# Substitutions in a nanobody against a Streptococcus suis MucBP domain-containing protein

The target is a MucBP domain-containing protein from Streptococcus suis.

Target sequence, possibly a single domain of the protein: AHAPENGVVKEGEQTITYEYKEKVETPVVKTGSVVARYVIEGTEDEIADDKSVKPTDTPVDEPYGDTPPATITKDGKTYELVRTRTNEGDAPSNGTVVEGEQTITYEYKEKVETPV

Starting nanobody, numbered sequentially rather than by an antibody scheme: DVQLVESGGGLVQAGGSLRVSCAASGRTSSINGMGWFRQAPGKEREFVAAITWRGGNTYYADSVKGRFTISRDSAKNTVYLQMNSLKPEDTAVYYCAANRRSYYDMLTNAEKYDYWGQGTQVTVSS

Predicted structure:
Amino acid sequence: AHAPENGVVKEGEQTITYEYKEKVETPVVKTGSVVARYVIEGTEDEIADDKSVKPTDTPVDEPYGDTPPATITKDGKTYELVRTRTNEGDAPSNGTVVEGEQTITYEYKEKVETPV
Amino acid sequence: DVQLVESGGGLVQAGGSLRVSCAASGRTSSINGMGWFRQAPGKEREFVAAITWRGGNTYYADSVKGRFTISRDSAKNTVYLQMNSLKPEDTAVYYCAANRRSYYDMLTNAEKYDYWGQGTQVTVSS
Repeated sequence: AHAPENGVVKEGEQTITYEYKEKVETPVVKTGSVVARYVIEGTEDEIADDKSVKPTDTPVDEPYGDTPPATITKDGKTYELVRTRTNEGDAPSNGTVVEGEQTITYEYKEKVETPV
Repeated sequence: DVQLVESGGGLVQAGGSLRVSCAASGRTSSINGMGWFRQAPGKEREFVAAITWRGGNTYYADSVKGRFTISRDSAKNTVYLQMNSLKPEDTAVYYCAANRRSYYDMLTNAEKYDYWGQGTQVTVSS
């Protein structure tokens, strides 16, 4: 009977072919990443390094969730969280992984004394 | 707005190598993916390669896998396409494009890209 197992021939003679058999096919798994970024409200000015919420080899459909810090300090200034941005190109802070990359954008405003 | 400027095109012998570059300027923090497309005379524009901006995930058309490499230099807001083992059928105008989304289906479909460069000619002679 035919066991065409081939295509599995490899270099090296490591393959001990006992009649073929059997390697279980491993499905191709689609993957994606999720990254969070921290910007000043209404701008693209970043006030902290990106955070990897899900790394690049995360399987598609895996749930993700992230909670941003309430405040960020940069250059002696304190910034307070305003919102998770929902513009085109922005991902929600909770969802599922899709193939490619999703970027969550958290917006912050500087905490300042309000003059009168 | 984002402006994209390609450079590095030229004439090269079959089997040779060439590196094209795409420099982005303007509101570049809104970019989440960048890609290369090409168009030969009389043919439709086709996907070549793409990269996600923050995670660096790369994707390639089957016709260029193993020969072309996309990379980025985030400090310079620049994307590169290293083209090795070039063939006459790689002759085309190569366009850089930028996308506010980086989902796979958005990166491989020219109609989903928001910003385009003017193109750079690559000619591979036999």

All structures and binding outcomes here are computed predictions, not experimental measurements.

## Step 1: threonine 52 to glycine

Changing threonine 52 to glycine is predicted to make the binder less potent than the starting design. Binder Thr52, in CDR2, rests against target Glu101, whereas the glycine variant cannot be placed reliably on the target. Removing the side chain probably costs that support and loosens the loop. The starting design is retained.

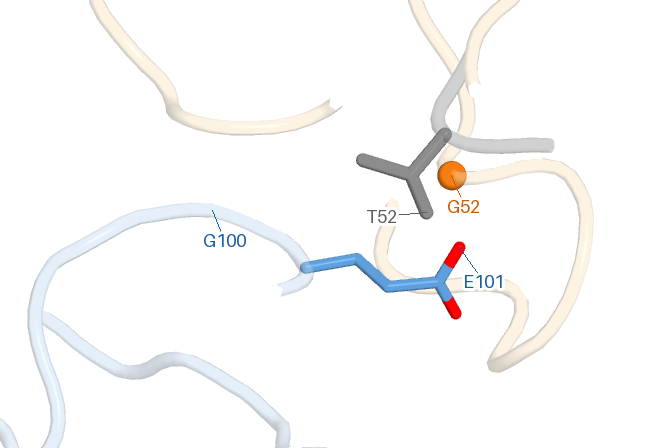
Threonine 52 to glycine, with the old side chain in gray, the new residue in orange, and target Gly100 and Glu101 in blue. Each close-up shows one of several predicted models, with close polar atoms joined by dashes; some don't hold up in repeat predictions, and the text doesn't count them.

## Step 2: glycine 55 to serine

Bearing the glycine 55 to serine substitution, the binder is predicted to bind more strongly. Binder Gly55 offers only a backbone hydrogen bond to target Glu101. Serine keeps it and adds side-chain hydrogen bonds to target Ser33 and Glu101, suggesting that a small hydroxyl suits this polar strand surface. This becomes the best design so far.

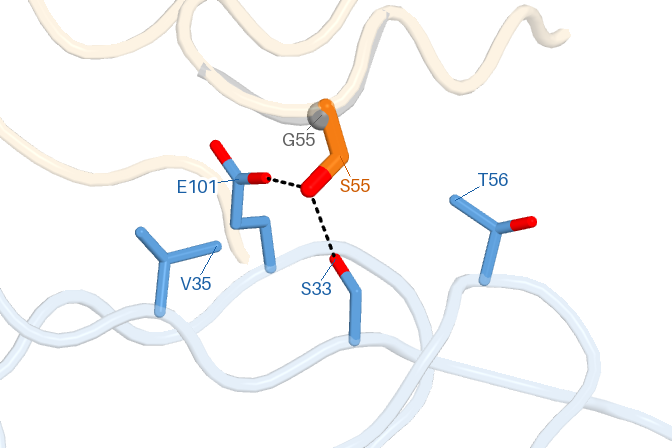
Glycine 55 to serine, with target Ser33, Val35, Thr56 and Glu101.

## Step 3: asparagine 57 to lysine

With asparagine 57 changed to lysine, the interface is expected to weaken. Binder Asn57, in CDR2, hydrogen bonds to target Ser33 and the Gly100 backbone and lies against target Thr56. Lysine trades these for a salt bridge to target Asp57, while binder Ser29 and Ser30 gain contacts with target Glu44. The gains apparently do not repay the losses, and the substitution is dropped.

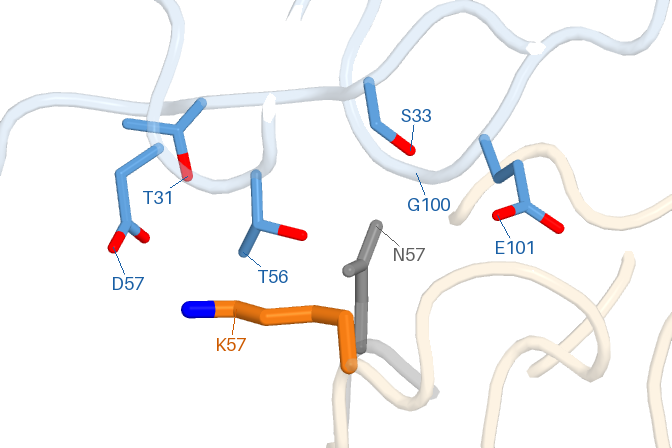
Asparagine 57 to lysine, with target Ser33, Thr56, Asp57 and Gly100.

## Step 4: tyrosine 59 to histidine

Changing tyrosine 59 to histidine is predicted to leave the binder far less potent than the best design so far. Binder Tyr59, in CDR2, lies against target Gly100 and hydrogen bonds to its backbone. The variant has no dependable binding orientation, perhaps because the shorter histidine cannot both cover the glycine and reach its backbone. Tyrosine stays.

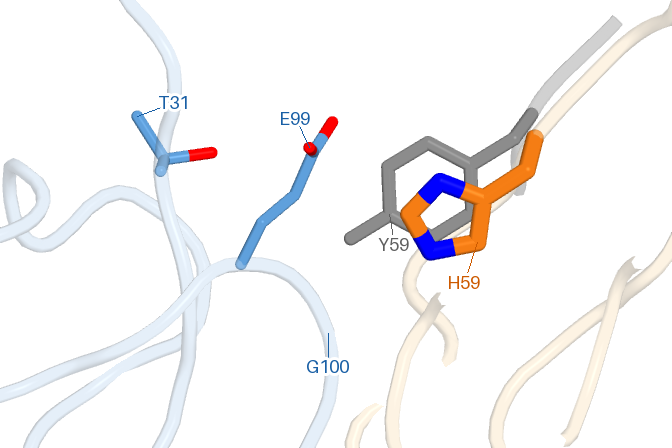
Tyrosine 59 to histidine, with target Thr31, Glu99 and Gly100.

## Step 5: arginine 100 to leucine

Carrying the arginine 100 to leucine substitution, the binder is expected to bind far less strongly. Binder Arg100, in CDR3, only grazes target Gly89, yet with leucine the modelled complex becomes uncertain. So slight a contact does not explain the loss, although positive charge may matter near this acidic surface. Arginine is kept.

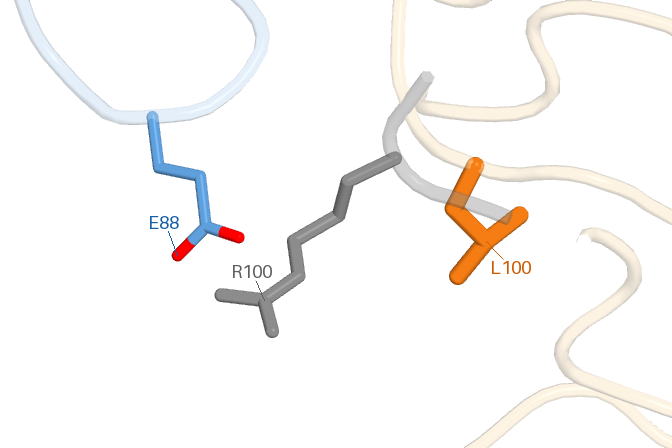
Arginine 100 to leucine, with target Glu88.

## Step 6: asparagine 57 to isoleucine and tyrosine 103 to serine

Under the paired substitutions asparagine 57 to isoleucine and tyrosine 103 to serine, the predicted interface becomes much stronger. Binder Ile57 gives up the asparagine's hydrogen bonds but still touches target Thr56, whose methyl group may suit a nonpolar neighbor. In CDR3, the packing of binder Tyr103 against target Val98 and Gln102 gives way to a hydrogen bond between the backbones of binder Ser103 and target Glu101.

The smaller residue may let the two main chains draw closer, but neither substitution can be credited alone. Both are carried forward.

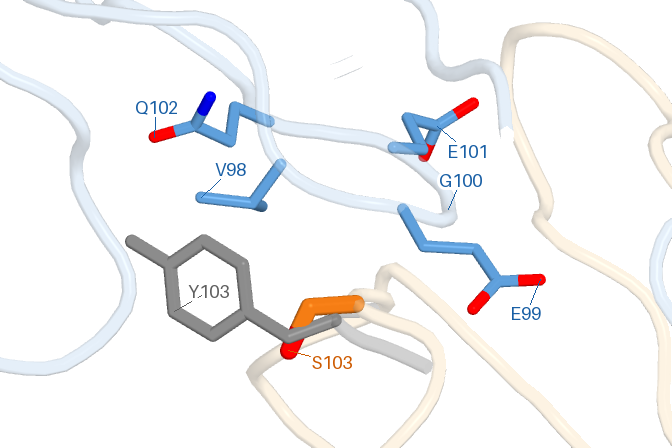
Tyrosine 103 to serine, with target Val98, Glu101 and Gln102.

## Step 7: asparagine 32 to leucine

Changing asparagine 32 to leucine is computed to make the binder far less potent. Binder Asn32, in CDR1, makes only glancing contact with target Gly89, Glu101 and Thr103, and the leucine variant finds no reliable placement. The contacts give no clear cause, though a hydrophobic side chain may sit poorly among these polar groups. Asparagine remains.

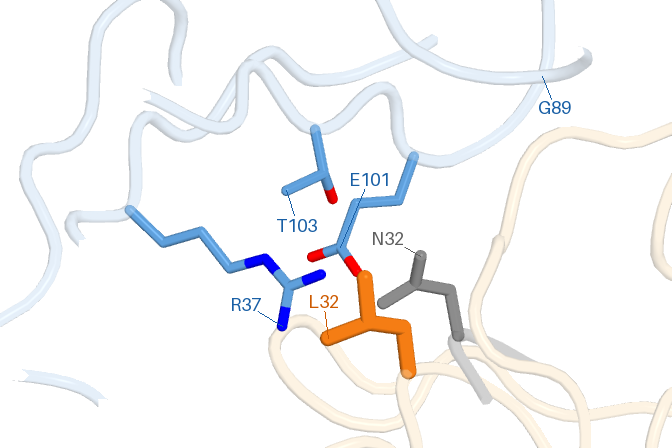
Asparagine 32 to leucine, with target Arg37, Gly89, Glu101 and Thr103.

## Step 8: serine 102 to isoleucine and tyrosine 104 to glycine

Bearing both serine 102 to isoleucine and tyrosine 104 to glycine, the binder is predicted to bind much less strongly. Binder Ser102 pairs its backbone with that of target Glu101 and also hydrogen bonds to that residue through its hydroxyl. Binder Tyr104 pairs backbones with target Glu99 and rests against it.

The variant yields no trustworthy complex. Isoleucine may crowd the pairing and glycine may make it too flexible, but their effects cannot be separated. Neither is kept.

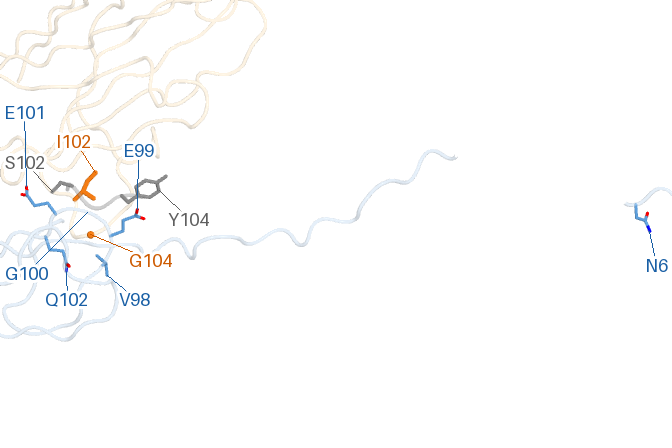
Serine 102 to isoleucine and tyrosine 104 to glycine, with target Glu99, Gly100 and Glu101.

## Step 9: serine 103 to glycine

With serine 103 changed to glycine, the modelled interface becomes much weaker. The backbone hydrogen bond from binder Ser103 to target Glu101 dwindles to a marginal contact, and binder Thr52 loses a hydrogen bond to the same glutamate. Small size alone is evidently insufficient, and glycine probably leaves the loop too mobile. Serine is retained.

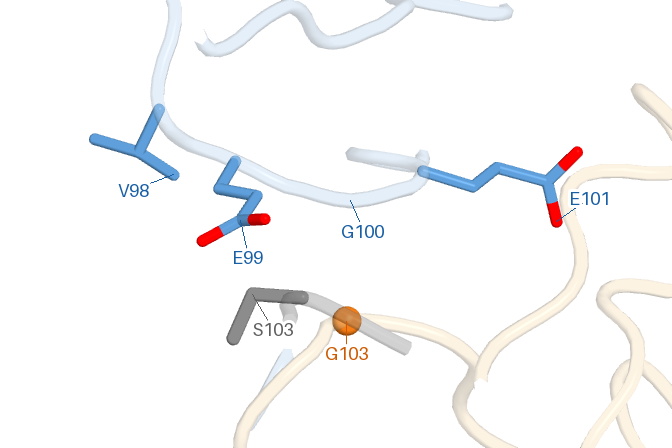
Serine 103 to glycine, with target Val98, Glu99, Gly100 and Glu101.

## Step 10: asparagine 32 to glutamine and tyrosine 59 to leucine

Together, asparagine 32 to glutamine and tyrosine 59 to leucine are predicted to render the binder far less potent. Binder Gln32 packs against and hydrogen bonds to target Thr103, which asparagine only brushes. Binder Leu59, however, loses the tyrosine's hold on target Gly100 and makes no lasting contact. That loss would fit step 4, but either substitution could be responsible, and both are discarded.

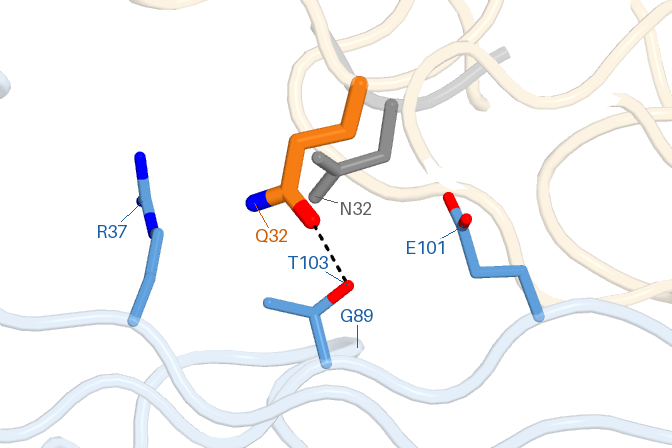
Asparagine 32 to glutamine, with target Arg37, Gly89, Glu101 and Thr103.

## Step 11: threonine 52 to serine

With the threonine 52 to serine substitution, the binder is expected to bind far less strongly. In the best design so far, binder Thr52 both touches and hydrogen bonds to target Glu101. Serine preserves the hydroxyl, yet the variant cannot be positioned with confidence. Taken with step 1, this suggests that threonine's methyl group supplies packing or orients the hydroxyl. Threonine stays.

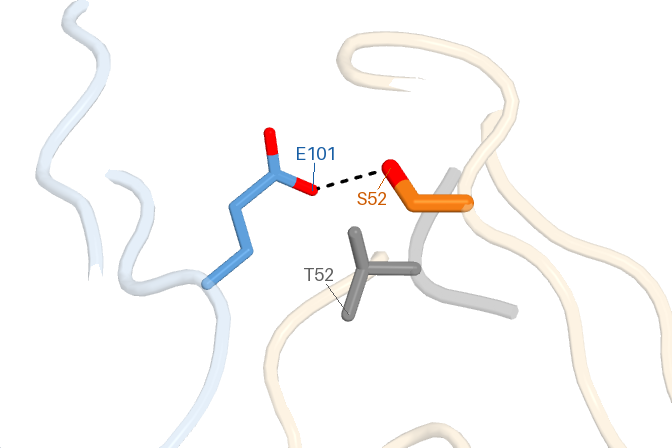
Threonine 52 to serine, with target Glu101.

## Step 12: methionine 106 to valine

Under the methionine 106 to valine substitution, the interface is predicted to strengthen. Neither residue at this CDR3 position touches the target consistently. Elsewhere, binder Arg100 gains a salt bridge to target Glu88, although binder Asp114 also comes near that glutamate, a potentially repulsive pairing. The benefit is presumably indirect, with the shorter, branched valine altering how the loop sits. Valine is carried forward.

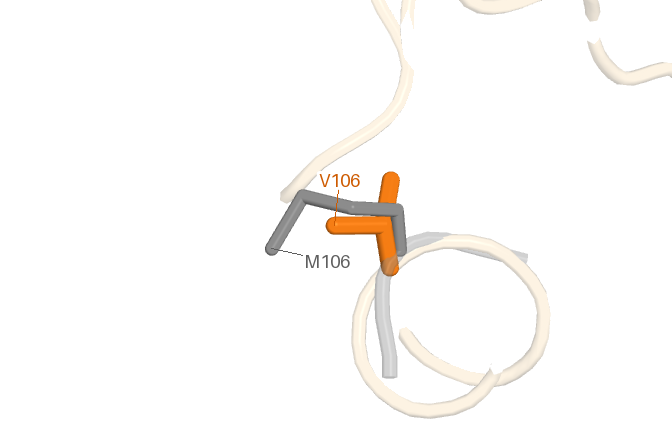
Methionine 106 to valine, with no target residue near enough to be drawn.

## Step 13: arginine 100 to threonine

Changing arginine 100 to threonine is expected to make the binder much less potent than the best design so far. Binder Thr100 loses the salt bridge and packing with target Glu88, and the nanobody shifts on the target. Binder Ser29, Ile57 and Ser103 find new contacts, but binder Tyr59 loses target Glu99 and its hydrogen bond to target Gly100, and binder Arg54 leaves target Thr103. A short, neutral side chain seems unable to hold the orientation, so arginine remains.

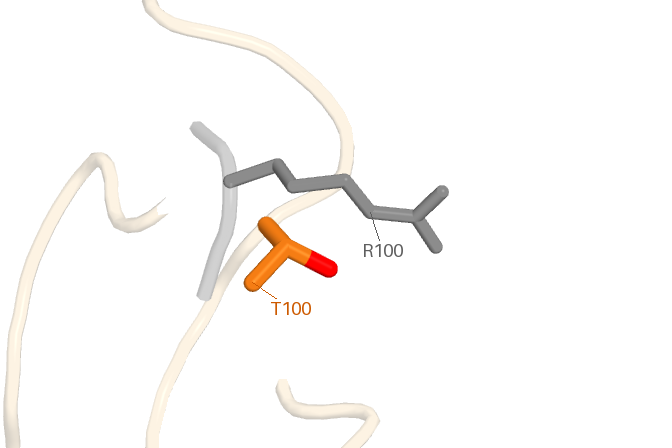
Arginine 100 to threonine, with the old binder overlaid on the new pose and no target residue near enough to be drawn.

## Step 14: arginine 100 to lysine

Bearing the arginine 100 to lysine substitution, the binder is predicted to bind with about the same strength. Binder Lys100 still lies against target Glu88, though without arginine's salt bridge. Set beside leucine and threonine, this suggests that a long, positive side chain matters more than that particular bond. With no clear gain, arginine is kept.

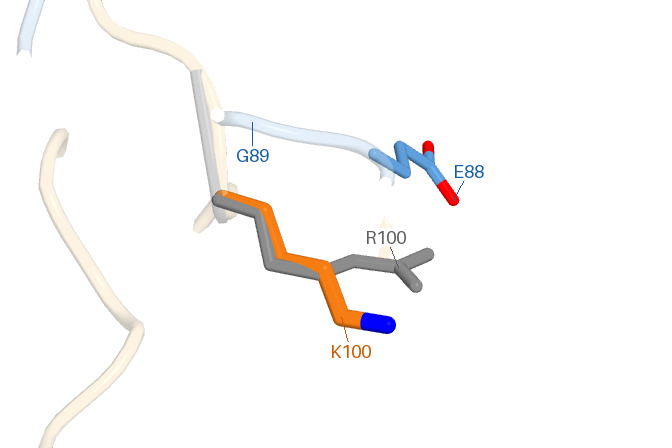
Arginine 100 to lysine, with target Glu88 and Gly89.

## Step 15: asparagine 32 to arginine and serine 55 to glycine

Under asparagine 32 to arginine combined with serine 55 to glycine, the computed interface becomes far weaker. No reliable binding arrangement emerges. Glycine removes the hydroxyl that links binder Ser55 to target Ser33 and Glu101, reversing step 2. Arginine may also be too large to replace the lightly contacting binder Asn32, or be repelled by target Arg37, but its share is unknown. Both substitutions are dropped.

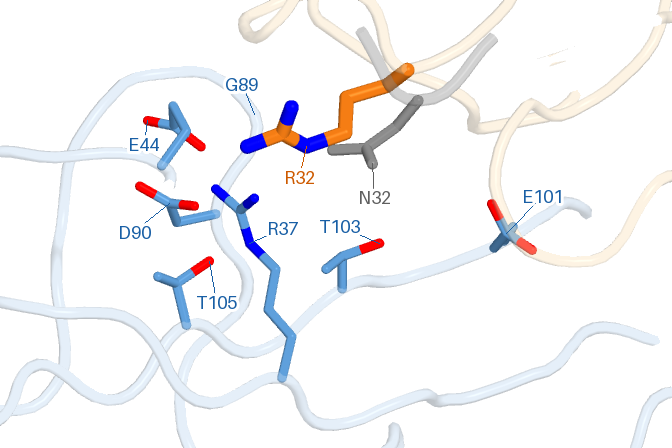
Asparagine 32 to arginine, with target Arg37, Gly89, Glu101 and Thr103.

## Step 16: serine 55 to isoleucine

Changing serine 55 to isoleucine is predicted to leave the binder far less potent. Binder Ile55 keeps the backbone hydrogen bond and packs against target Val35, Thr56 and Glu101, but forfeits serine's side-chain bonds to target Ser33 and Glu101. Binder Arg54, Tyr59 and Ser102 also lose contacts, while binder Arg101 gains a salt bridge to target Glu88. The added bulk appears to disturb a close polar fit, and serine is retained.

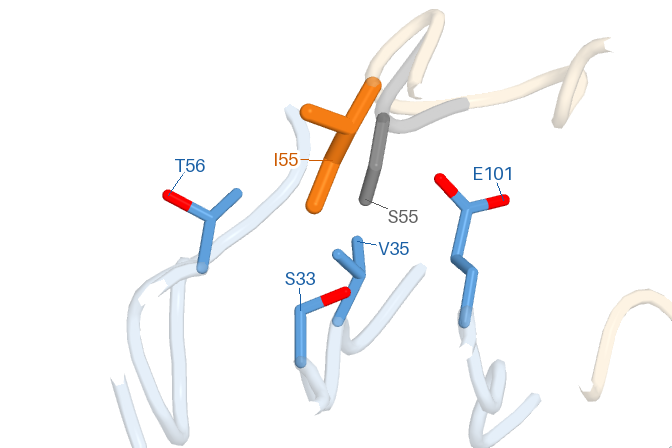
Serine 55 to isoleucine, with target Ser33, Val35, Thr56 and Glu101.

## The final design and what the target favors

The best design overall comes from step 12 and is predicted to bind far more strongly than the start. It carries glycine 55 to serine, asparagine 57 to isoleucine, tyrosine 103 to serine and methionine 106 to valine.

Final sequence: DVQLVESGGGLVQAGGSLRVSCAASGRTSSINGMGWFRQAPGKEREFVAAITWRSGITYYADSVKGRFTISRDSAKNTVYLQMNSLKPEDTAVYYCAANRRSSYDVLTNAEKYDYWGQGTQVTVSS

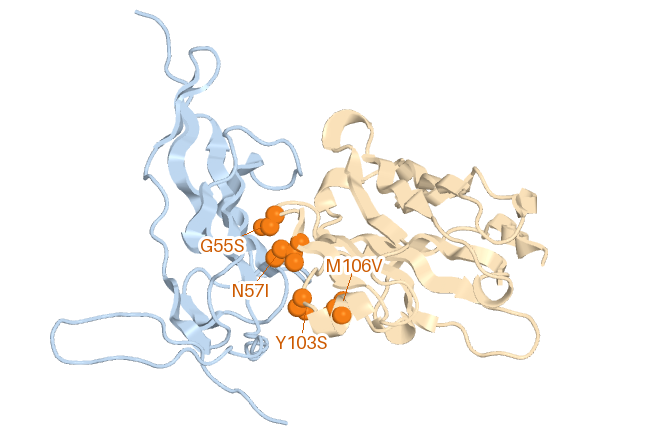
The final complex, with the target in pale blue, the binder in pale orange and side chains that differ from the start as orange spheres.

The predictions favor a close polar fit around target Glu101. Binder Ser102, Ser103 and Tyr104 pair their backbones with target Glu101 and Glu99, while binder Thr52, Ser55 and Ser102 offer the former small hydroxyl side chains. Position 52 prefers threonine even over serine.

Around this core, the predictions favor binder Tyr59 against target Gly100 and a long, positive residue at binder position 100 near target Glu88. Binder Arg54, never varied, forms salt bridges with target Glu46 and Asp50. Binder Ile57 is favored in combination with Ser103, and Val106 appears to help indirectly.

The predictions argue against glycine at binder positions 52, 55 and 103, lysine at 57 and histidine at 59. They also disfavor replacing polar or charged residues with hydrophobic ones at 32, 55 and 100, even where the existing contact looks slight or the replacement adds packing.